Side-chain swaps in an antibody against a MoaD/ThiS family protein

The starting design is an antibody Fv whose heavy-chain and light-chain loops sit against the strands, helices and loops of a MoaD/ThiS family protein, possibly one domain of it. All structures and outcomes here are model predictions, plausible but unverified by experiment.

Target sequence: MRIRLLGSLKVYSGKEELVIKIDGKVKLRDLLVSLVKLEPSLSRAIEADGRVKPGYLVFINDADYMVYQGLDTEVSDEDIITLMPISHGGSPRHM

Starting design: VH: QVQLVQSGAEVKKPGASVKVSCKASGYTFTDHRMHWVRQAPGQGLEWMGEIGASSGKTNYNEKFKSRVTMTRDTSTSTVYMELSSLRSEDTAVYYCARLAKFTALDLWGQGTTVTVSS VL: DIQMTQSPSSLSASVGDRVTITCRASQGISKLFAWYQQKPGKAPKLLIYSADTLQTGVPSRFSGSGSGTDFTFTISSLQPEDIATYYCQQAYGDTVTFGQGTKLEIK

Predicted starting complex, target first:
Amino acid sequence: MRIRLLGSLKVYSGKEELVIKIDGKVKLRDLLVSLVKLEPSLSRAIEADGRVKPGYLVFINDADYMVYQGLDTEVSDEDIITLMPISHGGSPRHM
Amino acid sequence: QVQLVQSGAEVKKPGASVKVSCKASGYTFTDHRMHWVRQAPGQGLEWMGEIGASSGKTNYNEKFKSRVTMTRDTSTSTVYMELSSLRSEDTAVYYCARLAKFTALDLWGQGTTVTVSS
Amino acid sequence: DIQMTQSPSSLSASVGDRVTITCRASQGISKLFAWYQQKPGKAPKLLIYSADTLQTGVPSRFSGSGSGTDFTFTISSLQPEDIATYYCQQAYGDTVTFGQGTKLEIK
Repeated sequence: MRIRLLGSLKVYSGKEELVIKIDGKVKLRDLLVSLVKLEPSLSRAIEADGRVKPGYLVFINDADYMVYQGLDTEVSDEDIITLMPISHGGSPRHM
Repeated sequence: QVQLVQSGAEVKKPGASVKVSCKASGYTFTDHRMHWVRQAPGQGLEWMGEIGASSGKTNYNEKFKSRVTMTRDTSTSTVYMELSSLRSEDTAVYYCARLAKFTALDLWGQGTTVTVSS
Repeated sequence: DIQMTQSPSSLSASVGDRVTITCRASQGISKLFAWYQQKPGKAPKLLIYSADTLQTGVPSRFSGSGSGTDFTFTISSLQPEDIATYYCQQAYGDTVTFGQGTKLEIK
């Protein structure tokens, strides 16, 4: 599974991506909790319990995670996760 | 009981093949990847490769990729590692190990001693 | 492949001593890193995953730290049962690499 880190998250982590192996399906929440443990700079965007902080976006492939089942969305090794700051204006959460 | 149980010790001639089995019990077999790690006498740990228990997809260390084949049987919760064209330097203890928490091998088999004598 | 340089290769210490083992990765691996203990004739045992998180059932005298390229393993007060070889492991990307091991003996 590829985790793309864009904008300031690329700068803070020093990486454009993380590559991890998963077998079967995992909930996005559990993935995000694990990512913060593995790359601590991601605590800027992700709470310790896996919630996305205001001012950040999480995409599963090409769509915002809230388009699916939010943090309960099941993801697999073929999925691409993208973490990025909102460039201007609002957050997905104030809709 | 959560465990990995491997097949018994093997003695082989150079040029032969060996197939080691690793049976999982006490957990959901298809939730985890399985790794194979060997250890020659008095030496460190050497990663050979991994297989997805659900997908059957393999990833081999380049050193072994021409001689190693990993398979699994989900109906018996068993993984197999076959090493062909054996040499004396393949004498080692062979371990299966379960991947958990993305990065860690949290459950190991008891090891299978393979002896290759000239 | 990511190379893991572990040091020292062997270490002799007294019961009650603080023991430190280091591991360096040839490139940044974040916290995709673990420590293992192996006693003679036994399979390795996971002690620490994600660089600094104790595996369940592991005594609190064991600890790990680090991120990126430099990782440290510490036993705060050496016990007789800690005689073993210790291995670091990276699992960044598609490969797994172990350090060469540190054999720990009691004086």

Numbering runs sequentially along each chain, without an antibody numbering scheme. Heavy-chain Arg33, Ala53 and Ser54 gather around target Asp23, while heavy-chain Phe102 lies against a largely hydrophobic patch. Light-chain Ser30 hydrogen-bonds to target Lys15 and Glu39, light-chain Lys31 and Leu32 meet target Leu38, and light-chain Gly93 and Asp94 reach target Val19 and Lys21. Each step makes a swap in the reference, the best design so far, and is judged against it.

Step 1. Light-chain Asp94→Thr replaces a residue that forms a salt bridge with target Lys21. With this swap, the binder is predicted to bind much better. Thr94 hydrogen-bonds to Lys21 through the backbone, and light-chain Gly93 loses its backbone bond to target Val19. Perhaps a neutral residue is cheaper to shield from water, though the contacts alone do not explain so large a gain. Thr94 joins the reference.

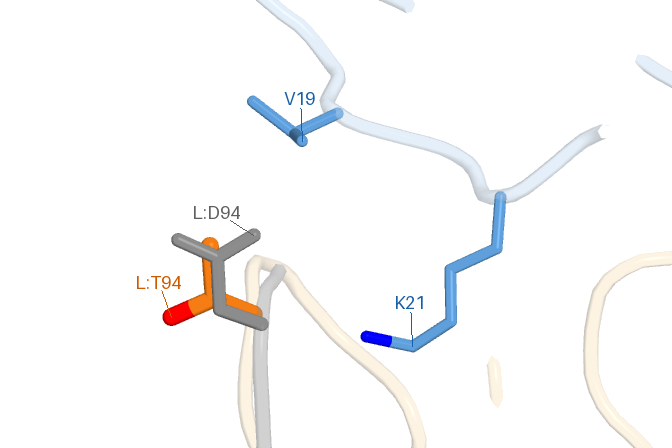
Light-chain Asp94→Thr beside target Val19 and Lys21, with the old side chain gray, the new one orange and target residues blue. Dashes in these pictures mark polar contacts in a single prediction; a bond that most other predictions lack is treated as absent in the text.

Step 2. Heavy-chain Ser54→Thr adds a methyl group to a residue whose backbone bonds to target Asp23. The swap leaves predicted binding about as it is. Thr54 keeps that bond and rests against target Gly24. A backbone bond needs no particular side chain, which probably explains the tolerance. Ser54 stays.

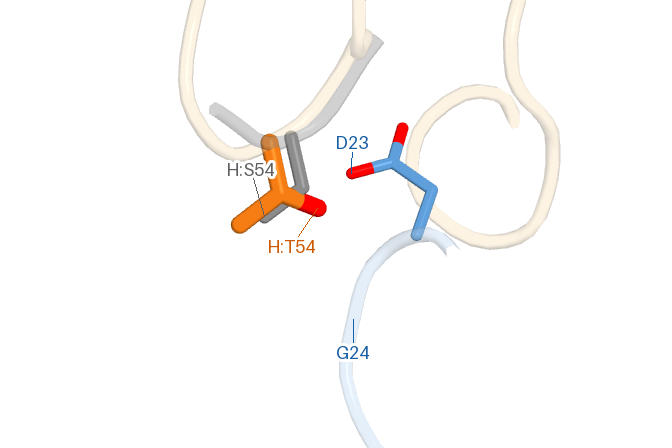
Heavy-chain Ser54→Thr beside target Asp23 and Gly24.

Step 3. Heavy-chain Phe102→Ser removes a ring nestled against target Ile20, Ile22, Leu31 and Ser34. The flag here is a large predicted loss of affinity. The model can no longer place the binder with confidence. Small, polar serine presumably cannot cover this greasy patch, and Phe102 is retained.

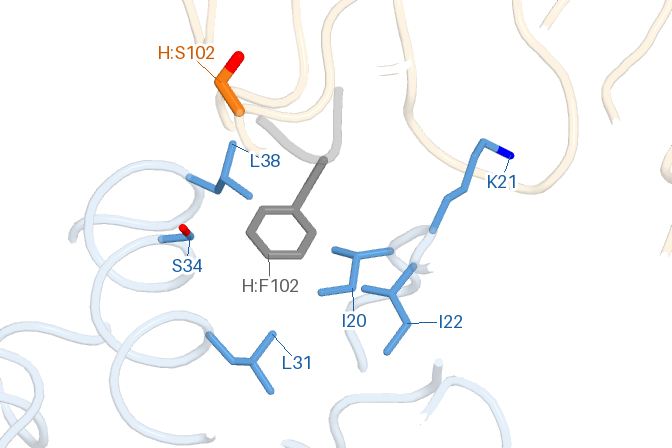
Heavy-chain Phe102→Ser, laid onto the earlier design's pose, with target Ile20, Ile22, Leu31 and Ser34.

Step 4. Light-chain Leu32→Phe enlarges a side chain touching target Leu38. Adding this swap should make binding tighter, according to the model. Phe32 reaches target Ile20 as well as Leu38, likely burying more hydrophobic surface. Elsewhere, heavy-chain Ser55 gains a hydrogen bond to target Asp23, and light-chain Tyr92 loses one to the backbone of target Glu17. Phe32 is carried forward.

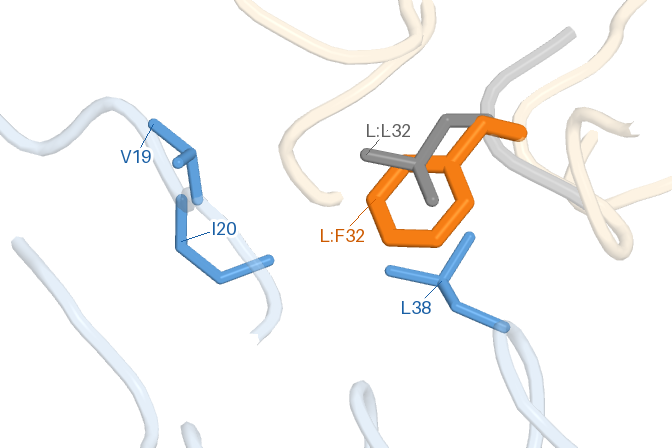
Light-chain Leu32→Phe beside target Val19, Ile20 and Leu38.

Step 5. Light-chain Lys31→Leu alters a residue that lies along target Leu38 and Pro40 and bonds to Leu38 backbone to backbone. Here, predicted binding gets worse. Leu31 keeps those contacts, but heavy-chain Phe102 loses touch with target Leu31. The site may prefer lysine's charge or slender, flexible shape. Lys31 stays.

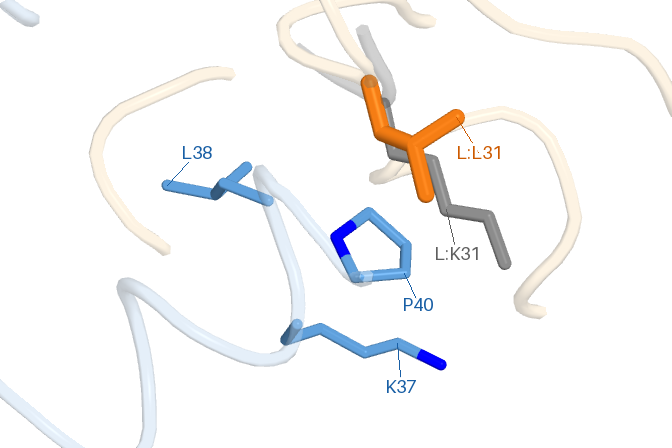
Light-chain Lys31→Leu beside target Lys37, Leu38 and Pro40.

Step 6. Heavy-chain Lys101→Tyr changes a residue with no lasting target contact. If this swap is made, the binder is expected to bind about equally well. Tyr101 only grazes target Leu38, so its ring probably buries too little surface to matter. The reference is unchanged.

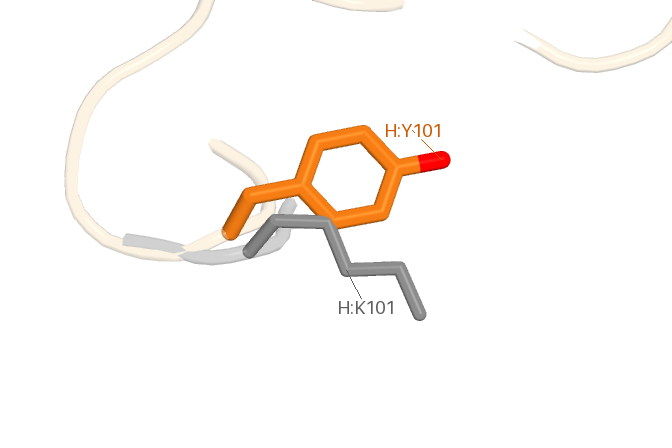
Heavy-chain Lys101→Tyr, with no target residue near enough to be drawn.

Step 7. Heavy-chain Arg33→Lys exchanges positive side chains at a position lying against target Lys21, Ile22 and Asp23. This leaves computed binding roughly where it is. Lys33 covers the same residues, suggesting that either long side chain serves. Around target Lys21, light-chain Gly93 gains a backbone bond while heavy-chain Glu50 loses contact. Arg33 remains.

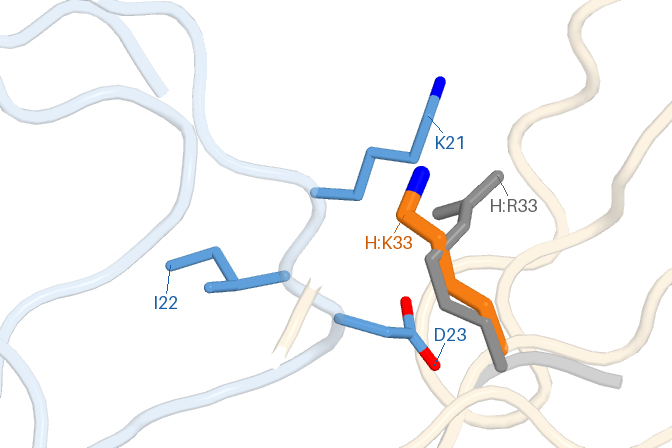
Heavy-chain Arg33→Lys beside target Lys21, Ile22 and Asp23.

Step 8. Light-chain Lys31→Tyr puts a ring in place of the lysine beside target Leu38 and Pro40. The model flags an affinity loss. Tyr31 preserves the local contacts, and light-chain Ser50 even picks up target Lys37, so the contacts do not explain the decline. Like leucine, tyrosine gives up charge and flexibility, either of which may matter. Lys31 is kept.

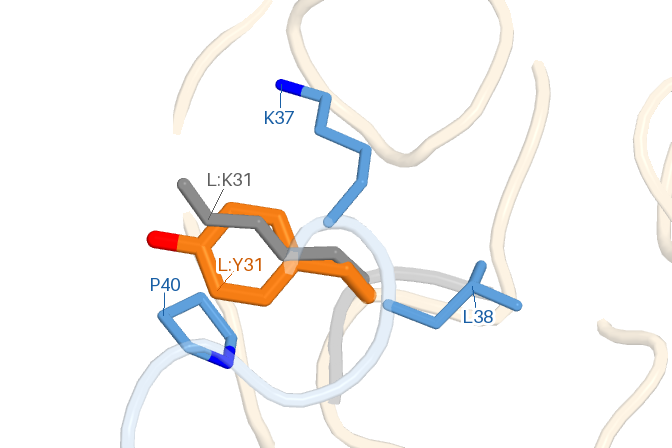
Light-chain Lys31→Tyr beside target Lys37, Leu38 and Pro40.

Step 9. Light-chain Lys31→Trp brings the largest side chain to that same spot by target Leu38 and Pro40. Adding it is predicted to make binding much weaker. No reliable bound arrangement emerges. All the replacements tried here are neutral and less pliant than lysine, and tryptophan's bulk may compound the problem. The reference keeps Lys31.

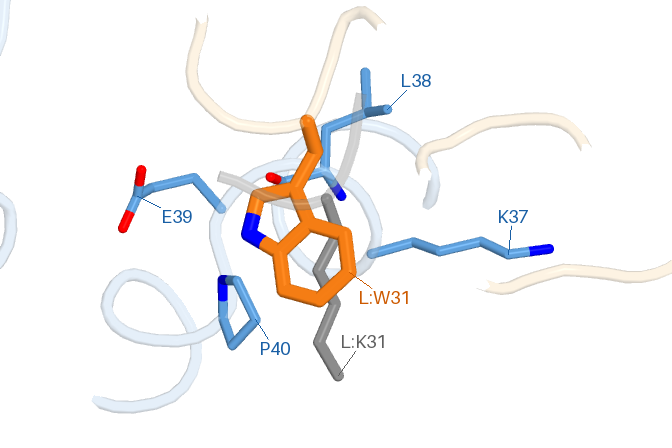
Light-chain Lys31→Trp beside target Lys37, Leu38, Glu39 and Pro40.

Step 10. Heavy-chain Ser54→Arg introduces a positive charge where the backbone bonds to target Asp23. Modelled binding stays about where it was. Like threonine, arginine keeps the bond and touches target Gly24, and it forms no salt bridge with Asp23. The backbone again appears to be what counts. Ser54 stays.

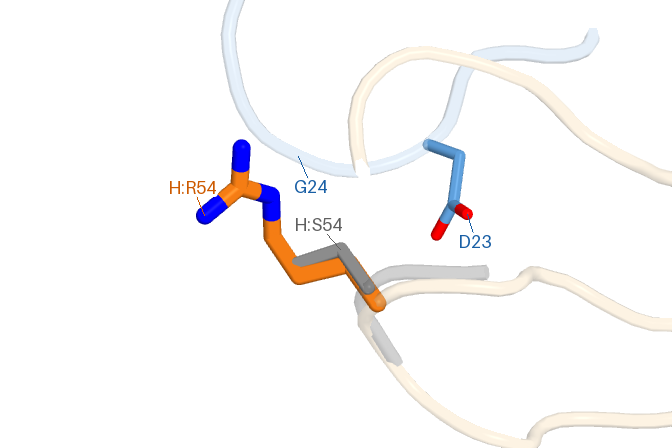
Heavy-chain Ser54→Arg beside target Asp23 and Gly24.

Step 11. Heavy-chain Ala53→Lys lengthens the neighboring residue, also bonded through its backbone to target Asp23. With this swap, the binder is predicted to bind about as well as before. The backbone bond persists, while heavy-chain Ser55 loses its bond to Asp23. The lysine finds no acidic partner, so its charge likely adds little. Ala53 remains.

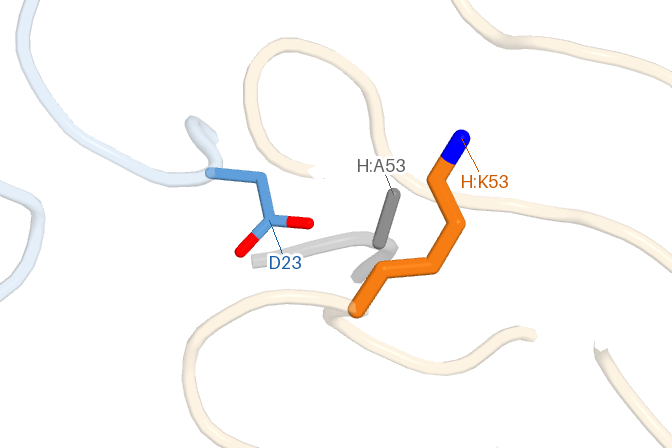
Heavy-chain Ala53→Lys beside target Asp23.

Step 12. Heavy-chain Phe102→Arg substitutes a long, charged side chain for the ring against target Ile20, Ile22, Leu31 and Ser34. This greatly weakens predicted binding. As with serine, the model finds no convincing placement. Since small and large polar residues both fare badly, the patch seems to need hydrophobic bulk. Phe102 stays.

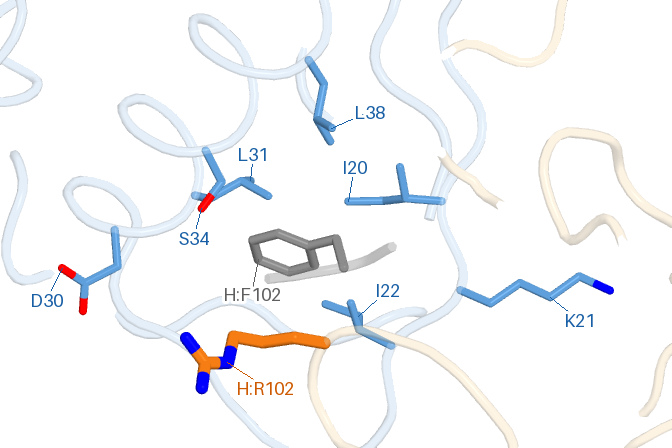
Heavy-chain Phe102→Arg beside target Ile20, Ile22, Asp30, Leu31, Ser34 and Leu38.

Step 13. Heavy-chain Gly52→Ser adds a side chain where glycine just brushes target Asp23. The flag is a predicted affinity gain. Ser52 hydrogen-bonds to Asp23, while heavy-chain Ser55 gives up its own bond there. Heavy-chain Thr30 gains a backbone-to-backbone bond with target Gly24, and heavy-chain Arg33 gains a bond to the backbone of target Ile22 and a salt bridge with target Asp77. A short hydroxyl suits a nearby carboxylate and plausibly settles this whole network. Ser52 enters the reference.

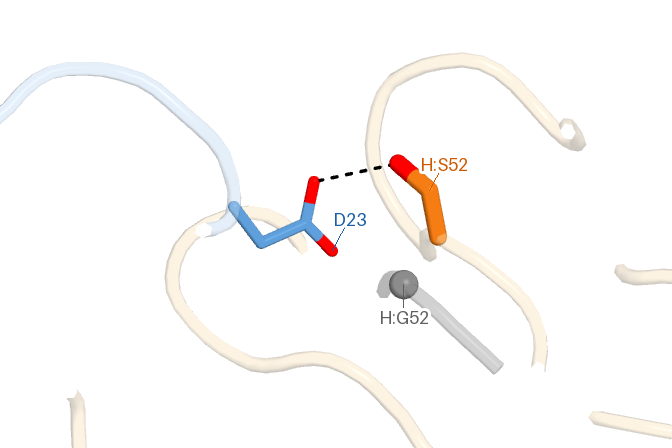
Heavy-chain Gly52→Ser beside target Asp23.

Step 14. Light-chain Phe32→Gly removes a ring that now contacts target Leu18, Ile20 and Leu38. The swap is expected to make binding far weaker. Gly32 scarcely reaches Leu38, and light-chain Ser30 and Tyr92 pick up target Leu38 and Leu18, respectively. Heavy-chain Thr30 loses target Gly24, and heavy-chain Arg33 no longer rests against target Lys21 and Ile22. The ring thus seems to help seat both chains, and it is retained.

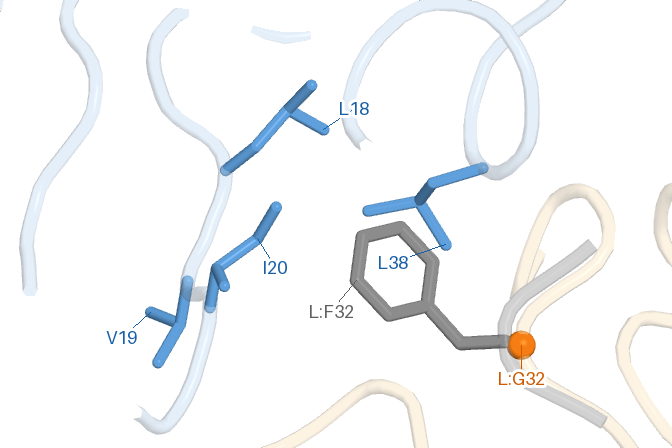
Light-chain Phe32→Gly beside target Leu18, Val19, Ile20 and Leu38.

Step 15. Heavy-chain Thr103→Arg replaces a compact residue resting against target Leu38. In this case, predicted binding gets worse. Arg103 makes no stable target contact, and although heavy-chain Lys101 reaches target Val26, the bond from heavy-chain Thr30 to target Gly24 disappears. A long, charged side chain is probably a poor partner for leucine. Thr103 stays.

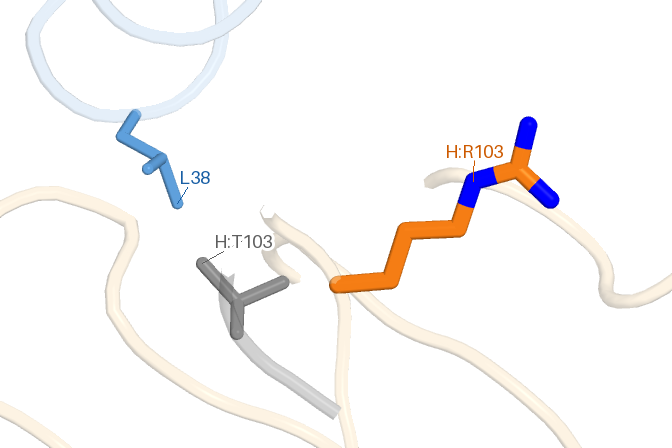
Heavy-chain Thr103→Arg beside target Leu38.

Step 16. Light-chain Phe32→Leu restores the starting residue in place of the ring on target Leu18, Ile20 and Leu38. If this swap is made, the binder is predicted to bind much worse. Leu32 only skims target Val19, Ile20 and Leu38. Light-chain Tyr92 and Gly93 regain bonds to the target backbone, but heavy-chain Thr30, Arg33 and Ser54 lose contacts along target Ile22 to Gly24. Hydrophobicity apparently needs the ring's size and shape as well, so Phe32 remains.

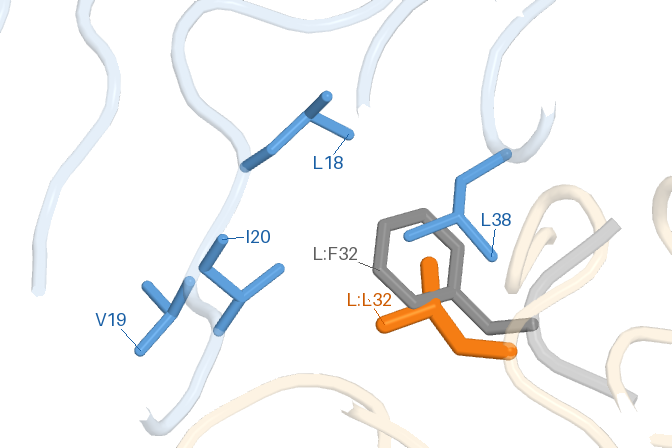
Light-chain Phe32→Leu beside target Leu18, Val19, Ile20 and Leu38.

Step 17. Heavy-chain Asp31→Arg reverses the charge of a residue at the fringe of target Asp23. This leaves predicted binding essentially as is. Arg31 bonds to the backbone of target Lys25, while heavy-chain Phe102 loses contact with target Val26 and Asp30. The changes may offset each other. Asp31 is kept.

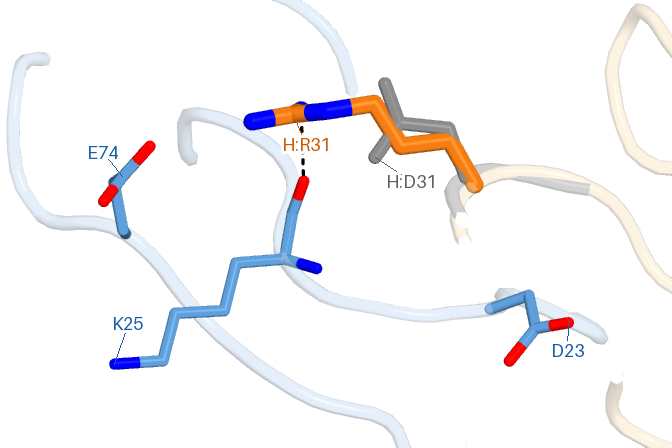
Heavy-chain Asp31→Arg beside target Asp23, Lys25 and Glu74.

Step 18. Heavy-chain His32→Tyr enlarges a ring in glancing contact with target Asp23. The model flags a loss of affinity. Tyr32 engages Asp23 no more closely, heavy-chain Thr30 loses its bond to target Gly24, and heavy-chain Phe102 loses target Val26 and Asp30. The larger ring may nudge the loops out of position. His32 stays.

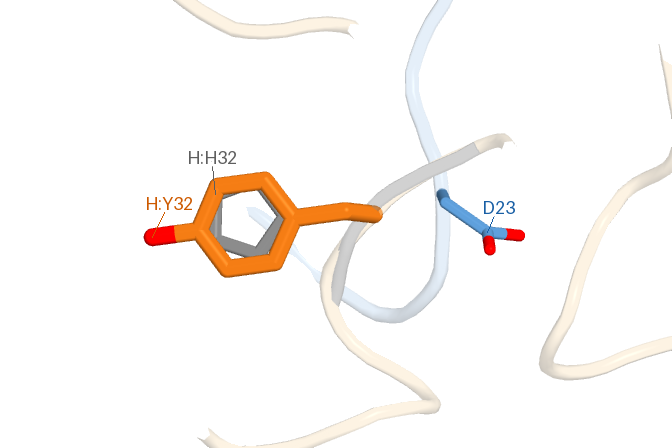
Heavy-chain His32→Tyr beside target Asp23.

The best design overall is the reference from step 13, carrying light-chain Asp94→Thr, light-chain Leu32→Phe and heavy-chain Gly52→Ser. It is predicted to bind far better than the starting design, and the model is confident in its interface.

Final design: VH: QVQLVQSGAEVKKPGASVKVSCKASGYTFTDHRMHWVRQAPGQGLEWMGEISASSGKTNYNEKFKSRVTMTRDTSTSTVYMELSSLRSEDTAVYYCARLAKFTALDLWGQGTTVTVSS VL: DIQMTQSPSSLSASVGDRVTITCRASQGISKFFAWYQQKPGKAPKLLIYSADTLQTGVPSRFSGSGSGTDFTFTISSLQPEDIATYYCQQAYGTTVTFGQGTKLEIK

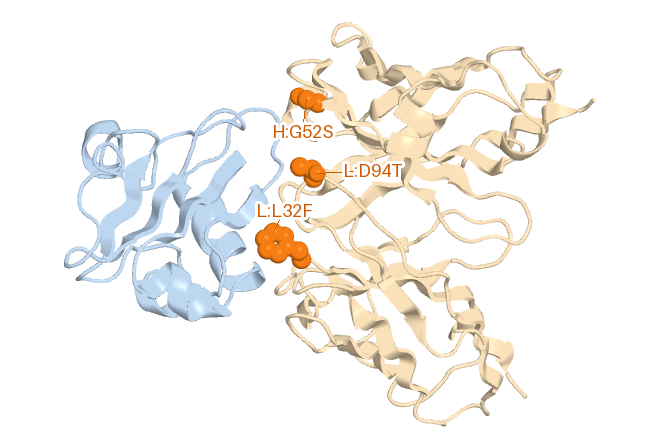
The whole final complex, with the target pale blue, the binder pale orange and side chains that differ from the start as orange spheres.

The predictions favor large hydrophobic rings at the core of the interface. Heavy-chain Phe102 covers target Ile20, Ile22, Val26, Asp30, Leu31 and Ser34, while light-chain Phe32 covers target Leu18, Ile20 and Leu38. Target Leu38 is also served by compact heavy-chain Thr103 and flexible, charged light-chain Lys31.

Around the target's Lys21-to-Gly24 stretch, the predictions favor well-placed hydrogen bonds: a small hydroxyl at heavy-chain 52, backbone bonds from heavy-chain 30, 53 and 54, and threonine over aspartate at light-chain 94. Heavy-chain 33 accepts either long basic residue, at least before Ser52 arrives. Heavy-chain 31, 53, 54 and 101 tolerate the swaps tried without a predicted benefit.

The changes that the predictions argue against are polar residues at heavy-chain 102, smaller ones at light-chain 32, leucine or aromatic rings at light-chain 31, arginine at heavy-chain 103 and tyrosine at heavy-chain 32.